Engineer: The target is a cyclic nucleotide-binding domain-containing protein from Hyphomicrobiales.

Target sequence: MNRLTFRKGETISQRDTALTSLMIGRSGVVAIDERDDNETLELSRLAPGDFFGERGVLLGALEFADYRALTAAVIYEVPKDKIAQIMRERPAIAEELALLLDNRTRAEEALHRDDHPHASAHQLALSKRIRQLSMV

Starting minibinder sequence: MDSEEKEKLARLAEFVRDNPDPSEEKMEEFKEILGPELASILERSFSLRKFFLERLDKEEENQ

This is the structural model for those sequences.
Amino acid sequence: MNRLTFRKGETISQRDTALTSLMIGRSGVVAIDERDDNETLELSRLAPGDFFGERGVLLGALEFADYRALTAAVIYEVPKDKIAQIMRERPAIAEELALLLDNRTRAEEALHRDDHPHASAHQLALSKRIRQLSMV
Amino acid sequence: MDSEEKEKLARLAEFVRDNPDPSEEKMEEFKEILGPELASILERSFSLRKFFLERLDKEEENQ
């Protein structure tokens, strides 16, 4: 795994990136930002021990948000093959990651099955909130 | 999702963000507010956070 450092305000990962590593916070605070039109909205924050990138590692999916160093931060980049080794050593970790990802996927699908021609900003914010909670 | 569940999810996220190492008493008080399903998610979140921090500690000690 690789130790990465970021200055306050620096972008760690951009929206629409398919991460191939789990990104684990060692120190500092990471903000999760969504760009919607011309606005940036801080959706949530990650503390040390929290992570992101599980969608890319487990599904090959793109990240929906930007990840920004809210403070100076240290992030450990854990490649997919190392994560696979950890999951073989501790199968309970694989179960926890799969459950978290499943909760996020179901929340997204519920919004896409809405036949409303115009998804309200409220419904969109709710979907994003559910996805954030699934990542913690 | 109804308004009560949405509020509880928001409070869960804030609690996890704001409490890196909560006492057992604080955890139990908050679990009672959340109900059993969300309390389980809360516990799993902290268990996973602790696991990764310990794994990083080991990685750094072996270097």

Analyst: All structures and binding changes here are computational predictions, not experimental observations.

Engineer: What does S40Y do, in the binder's third helix?

Analyst: The serine has no lasting contact with the target. With tyrosine, the candidate scores above the starting design and becomes the current lead. The ring rests against target L99, probably covering a hydrophobic surface that serine is too short to reach. In the first helix, binder K6 and E7 also gain salt bridges to target D114 and R129, respectively.

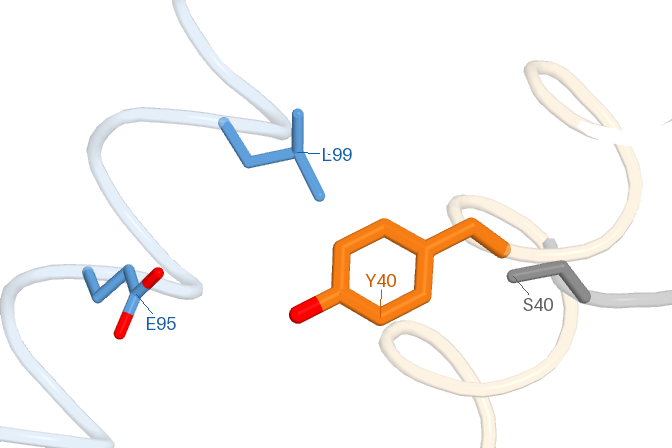
S40Y is shown near target E95 and L99, with the old side chain gray, the new one orange and target residues blue. Throughout, dashed lines are the polar contacts of just the one model drawn; some don't hold up in repeat predictions, and the text doesn't count them.

Engineer: Further along the third helix, binder L56 lies against target R26 and Y76. How does L56M fare?

Analyst: It scores below the current lead, so leucine stays. Methionine touches target M1, Y76 and V78 but loses R26, and the binder shifts, breaking its K6 salt bridge. Leucine's branched shape may fit here better than a flexible chain.

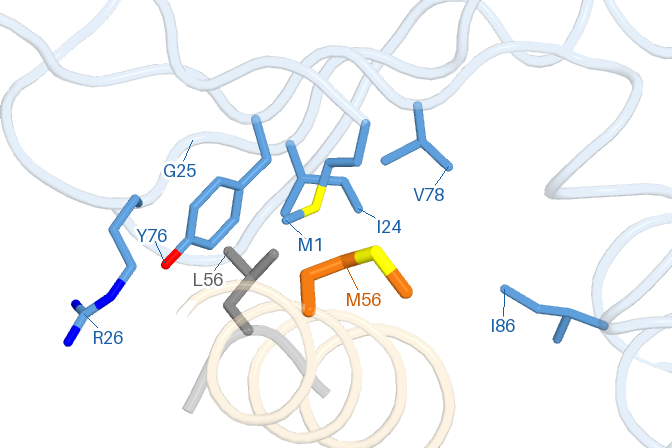
L56M is shown among target M1, R26, Y76 and V78.

Engineer: What about L48F together with E59M, both in the third helix?

Analyst: Binder L48 nestles among target F51, I93, E96 and L100, while binder E59 touches target M1. The pair scores far below the current lead and is dropped. No reliable bound arrangement emerges. Phenylalanine might crowd the leucine's site, but the two swaps cannot be judged separately.

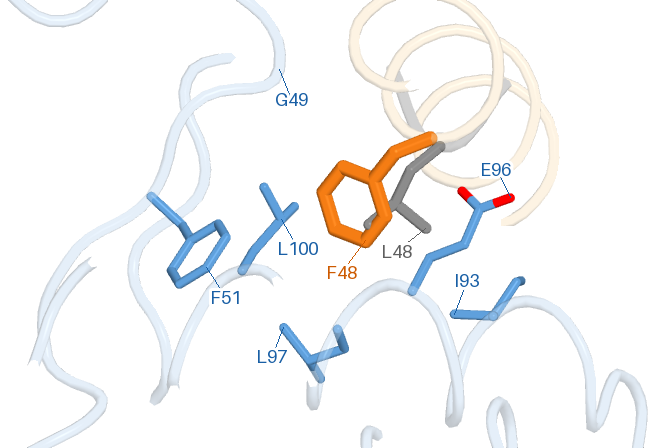
L48F is shown with target F51, I93, E96 and L100.

Engineer: In the first helix, binder L9 leans on target L133. What happens with L9R?

Analyst: The candidate scores below the current lead and is set aside. Arginine hydrogen-bonds to target N103 but brings its positive charge close to target R106. The binder shifts, and its K6 loses target D114, L126 and I130. Repulsion and displacement plausibly outweigh the new hydrogen bonding.

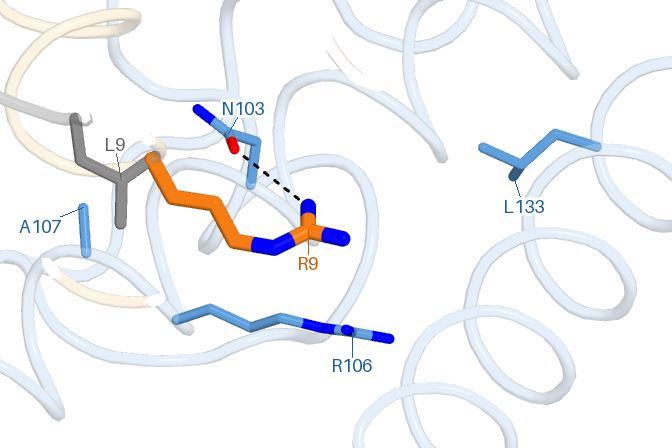
L9R is shown near target N103, R106 and L133.

Engineer: And E7H combined with F52E?

Analyst: Binder E7 pairs with target R129, and binder F52, in the third helix, sits against target L22, I24 and F51. This combination scores far below the current lead and is not kept. Its placement on the target is uncertain. Putting a charge into a hydrophobic patch is probably costly, though giving up the glutamate at position 7 could contribute.

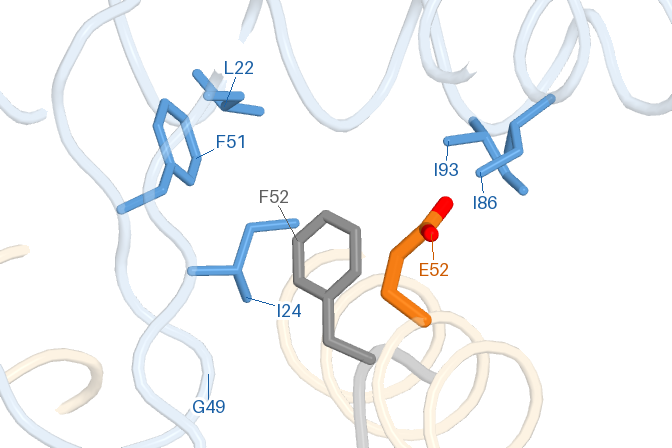
F52E is shown with target L22, I24 and F51.

Engineer: Suppose the first helix takes A13Y and the third takes I41F.

Analyst: Binder A13 touches target Q132 and L133, and binder I41 touches target L99 and N103. Together the swaps score below the current lead, so neither carries forward. Phenylalanine adds target L100, but tyrosine finds no stable partner, and binder K6 loses its salt bridge. Added bulk at either position may unseat the first helix.

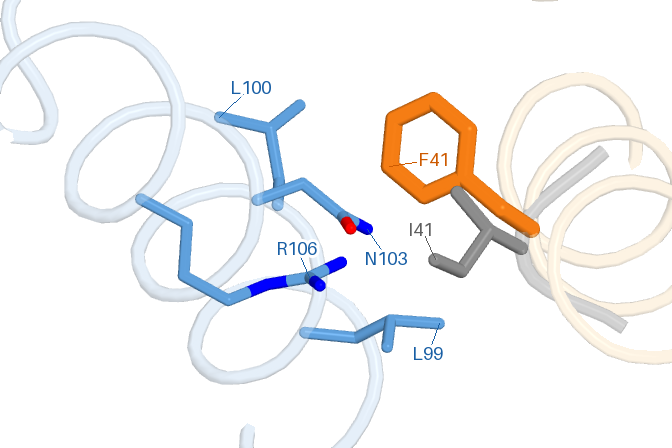
I41F is shown beside target L99, L100 and N103.

Engineer: How about K6Y with L56E?

Analyst: Binder K6 pairs with target D114 and lies along L126 and I130, while binder L56 meets target R26 and Y76. The candidate scores below the current lead, which stands. In a shifted arrangement, tyrosine touches only target A110, and glutamate meets target M1, I24, Y76 and V78 without pairing with R26. The lost salt bridge or the charge among nonpolar neighbors could be responsible.

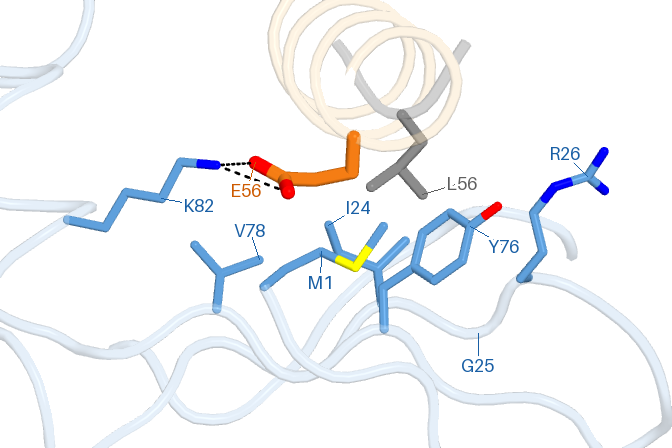
L56E is shown among target M1, I24, R26, Y76 and V78.

Engineer: Binder E37, early in the third helix, forms a salt bridge with target R106. What does E37F give?

Analyst: It scores far below the current lead, and glutamate stays. The prediction cannot place the binder with confidence. Phenylalanine cannot replace the charge pair, which may help position this helix.

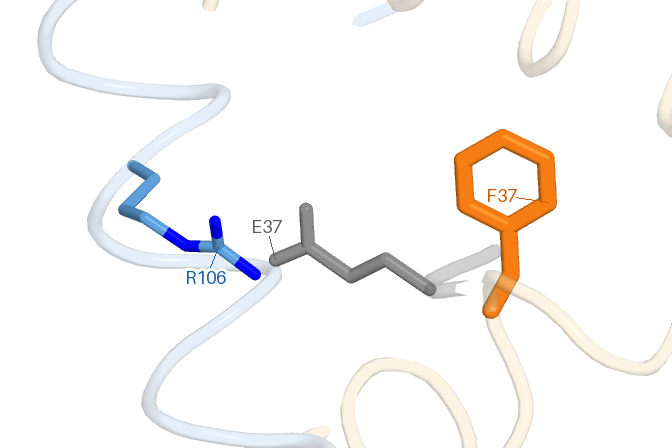
E37F is overlaid on the earlier design's pose, next to target R106.

Engineer: What about F52H alone, where the binder's phenylalanine meets target L22, I24 and F51?

Analyst: That scores far below the current lead and is discarded. No dependable complex is predicted. Histidine keeps a ring but is smaller and more polar, suggesting that this patch needs a large hydrophobic partner. The candidate containing F52E fits that reading.

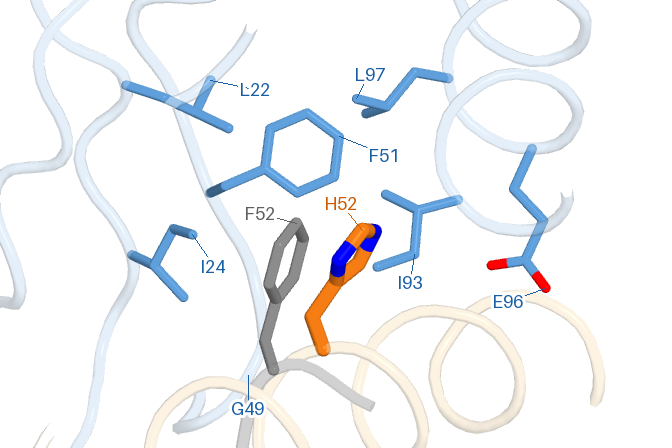
F52H is shown with target L22, I24, F51 and I93.

Engineer: Binder S45, midway along the third helix, only grazes target L100 and V136. How does S45Y do?

Analyst: This candidate scores above the current lead and replaces it, carrying S40Y along. Tyrosine hydrogen-bonds to target D50 and presses against both D50 and V136, so it probably fills a gap while placing its hydroxyl near an acceptor. Binder V16 also reaches target V136, although binder L9 leaves target L133.

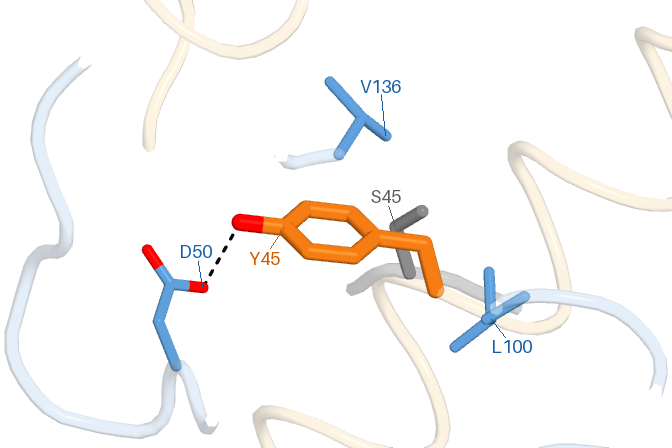
S45Y is shown near target D50, L100 and V136.

Engineer: What comes of I41V plus R49K in that same helix?

Analyst: Binder I41 contacts target L99 and N103, and binder R49 lies over target G49. The pair scores above the current lead, so both swaps are kept. The new residues have the same partners, while binder L12 gains target V136 and binder L48 gains target R90. Smaller side chains may let the binder settle, but the contacts offer no clear explanation, and neither swap can take the credit alone.

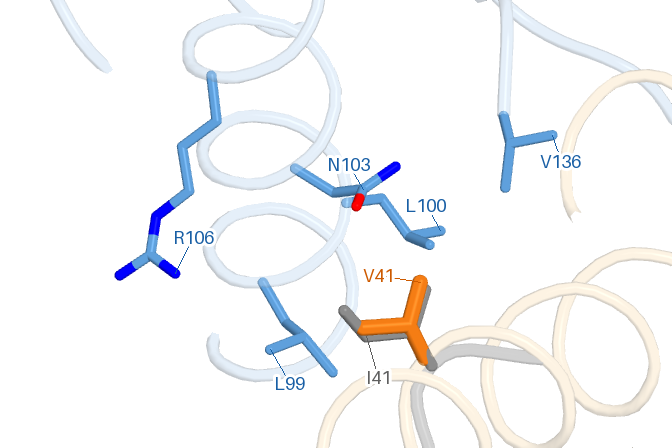
I41V is shown beside target L99, L100 and N103.

Engineer: Binder L9 now just brushes target N103, A107 and I130. What about L9I?

Analyst: It scores about level with the current lead, and leucine remains. Isoleucine rests against target R106 and A107, but rearranging a hydrophobic side chain of the same size apparently adds little here.

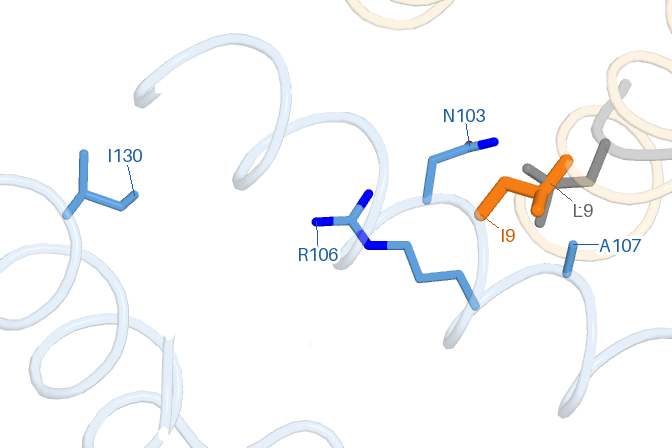
L9I is shown with target N103, R106, A107 and I130.

Engineer: And E60G, near the end of the third helix?

Analyst: Binder E60 forms a salt bridge with target R26 and a hydrogen bond with target Y76. With glycine, the candidate scores far below the current lead and is rejected. Only faint contact with target M1 and Y76 is left at that position. Losing both polar interactions is the likely cause, and glycine may also fray the helix.

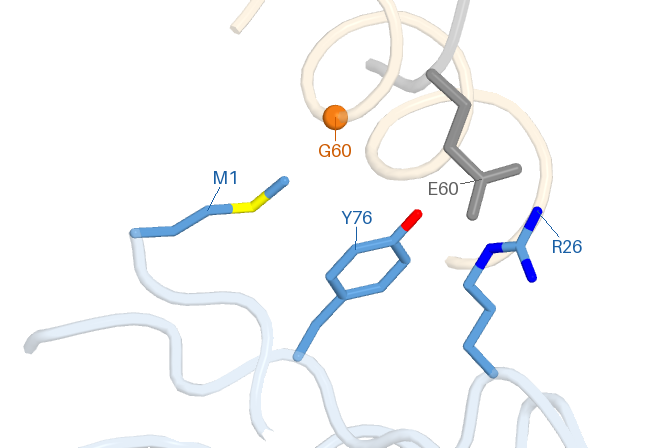
E60G is shown near target M1, R26 and Y76.

Engineer: Binder K49 lies against target G49. How does K49L compare?

Analyst: The swap scores far below the current lead, so lysine stays. There is no trustworthy bound structure to inspect. In the starting design, arginine here pairs with target D50, so a positive charge may suit this spot, even though lysine shows no such bridge.

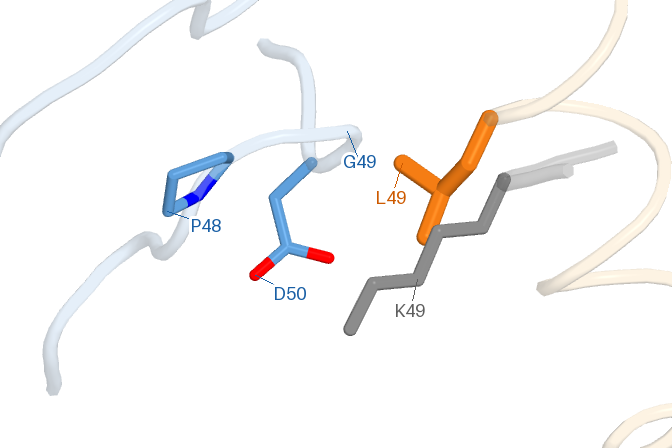
K49L is overlaid on the earlier design's pose, beside target P48, G49 and D50.

Engineer: What if K6R comes with F51Y in the binder's third helix?

Analyst: Binder K6 pairs with target D114 and touches A110 and L126, while binder F51 meets target I86 and R90. The candidate scores roughly even with the current lead and is not adopted. Arginine preserves the salt bridge but approaches the like charge of target R113. Tyrosine keeps the old contacts and adds target I93. Both swaps may be neutral, or their effects may cancel.

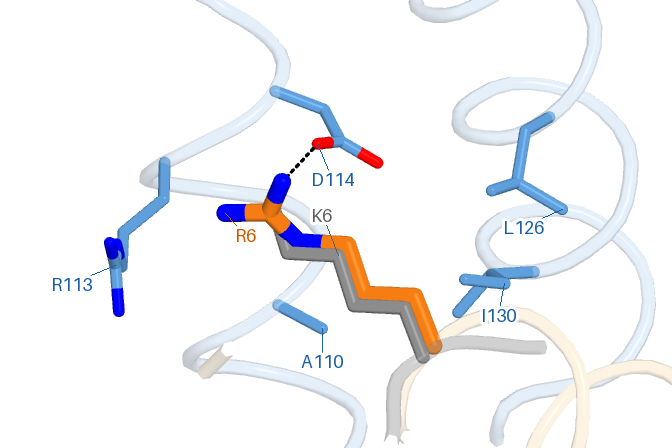
K6R is shown with target A110, R113, D114, L126 and I130.

Engineer: How do F52I and D57Y fare together?

Analyst: Binder F52 now touches target L22, I24, F51 and I93, and binder D57, further along the helix, pairs with target R26. They score far below the current lead, and both are dropped. Isoleucine reaches only target I24, while tyrosine trades the salt bridge for contact with target Y76. An underfilled patch and a lost charge pair could each matter.

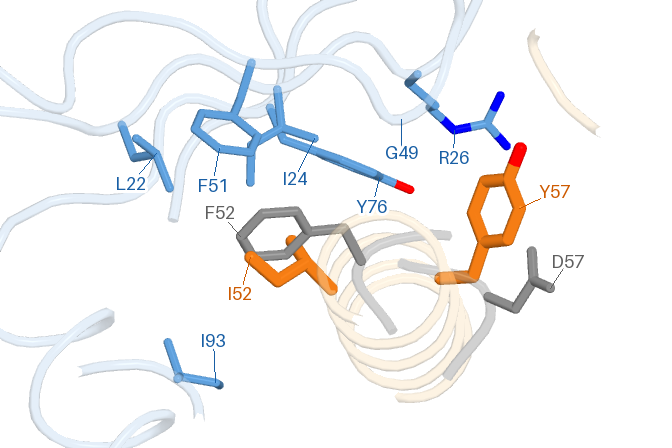
F52I and D57Y are shown with target L22, I24, R26, F51, Y76 and I93.

Engineer: Binder L56 currently sits among target M1, I24, R26 and Y76. What does L56Q do?

Analyst: Glutamine scores below the current lead, leaving leucine in place. It touches target M1, Y76 and V78 but loses I24 and R26. Methionine and glutamate also lose the R26 contact, so leucine's shape probably matters as well as its hydrophobicity.

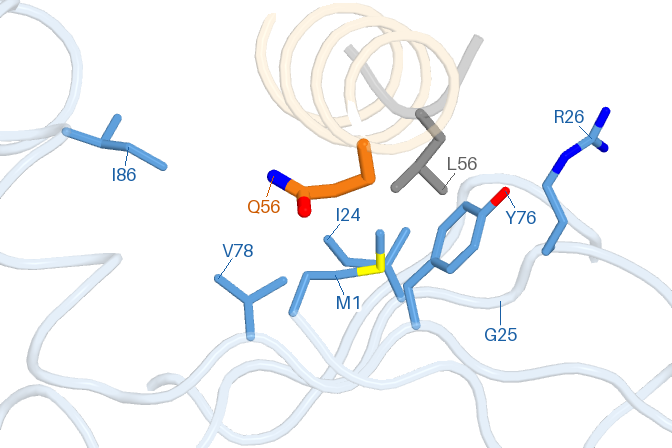
L56Q is shown among target M1, I24, R26, Y76 and V78.

Engineer: Which design comes out best overall?

Analyst: The one carrying S40Y, I41V, S45Y and R49K. It scores far above the starting design, and its interface is predicted with confidence.

Final sequence: MDSEEKEKLARLAEFVRDNPDPSEEKMEEFKEILGPELAYVLERYFSLKKFFLERLDKEEENQ

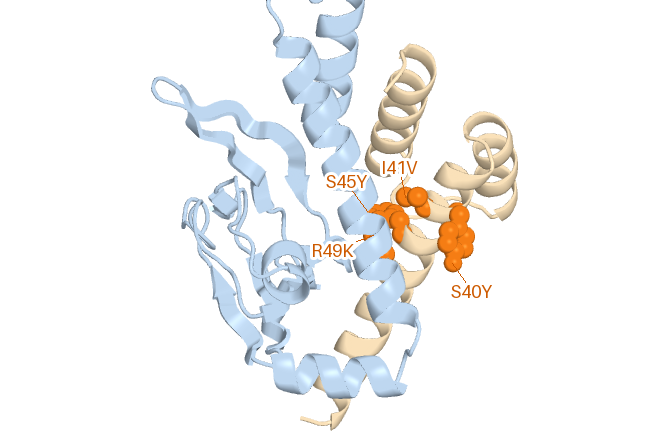
The whole final complex is shown with the target pale blue, the binder pale orange and side chains that differ from the start as orange spheres.

Engineer: So what does this target want from a binder?

Analyst: The predictions favor a hydrophobic center on the binder's third helix: phenylalanine at 52 against target L22, I24, F51 and I93, flanked by leucines at 48 and 56. They also favor tyrosines over serines at binder 40 and 45, the first reaching target L99 and the second target D50 and V136. Valine at 41 and lysine at 49 are favored as a pair.

Around that center, they favor complementary charges. Binder E60 faces target R26, and binder E37 appears important, although its bridge to target R106 is not among the final contacts. Binder D57, K6 and E7 pair with target R26, D114 and R129, respectively, but the evidence for these comes from combined swaps.

The predictions argue against polar or smaller residues at binder 52, flexible or polar replacements at 56, hydrophobic residues at 37 or 49, glycine at 60, and a positive charge at 9 beside target R106. Less certainly, they also disfavor aromatic bulk at binder 13, 41 and 48.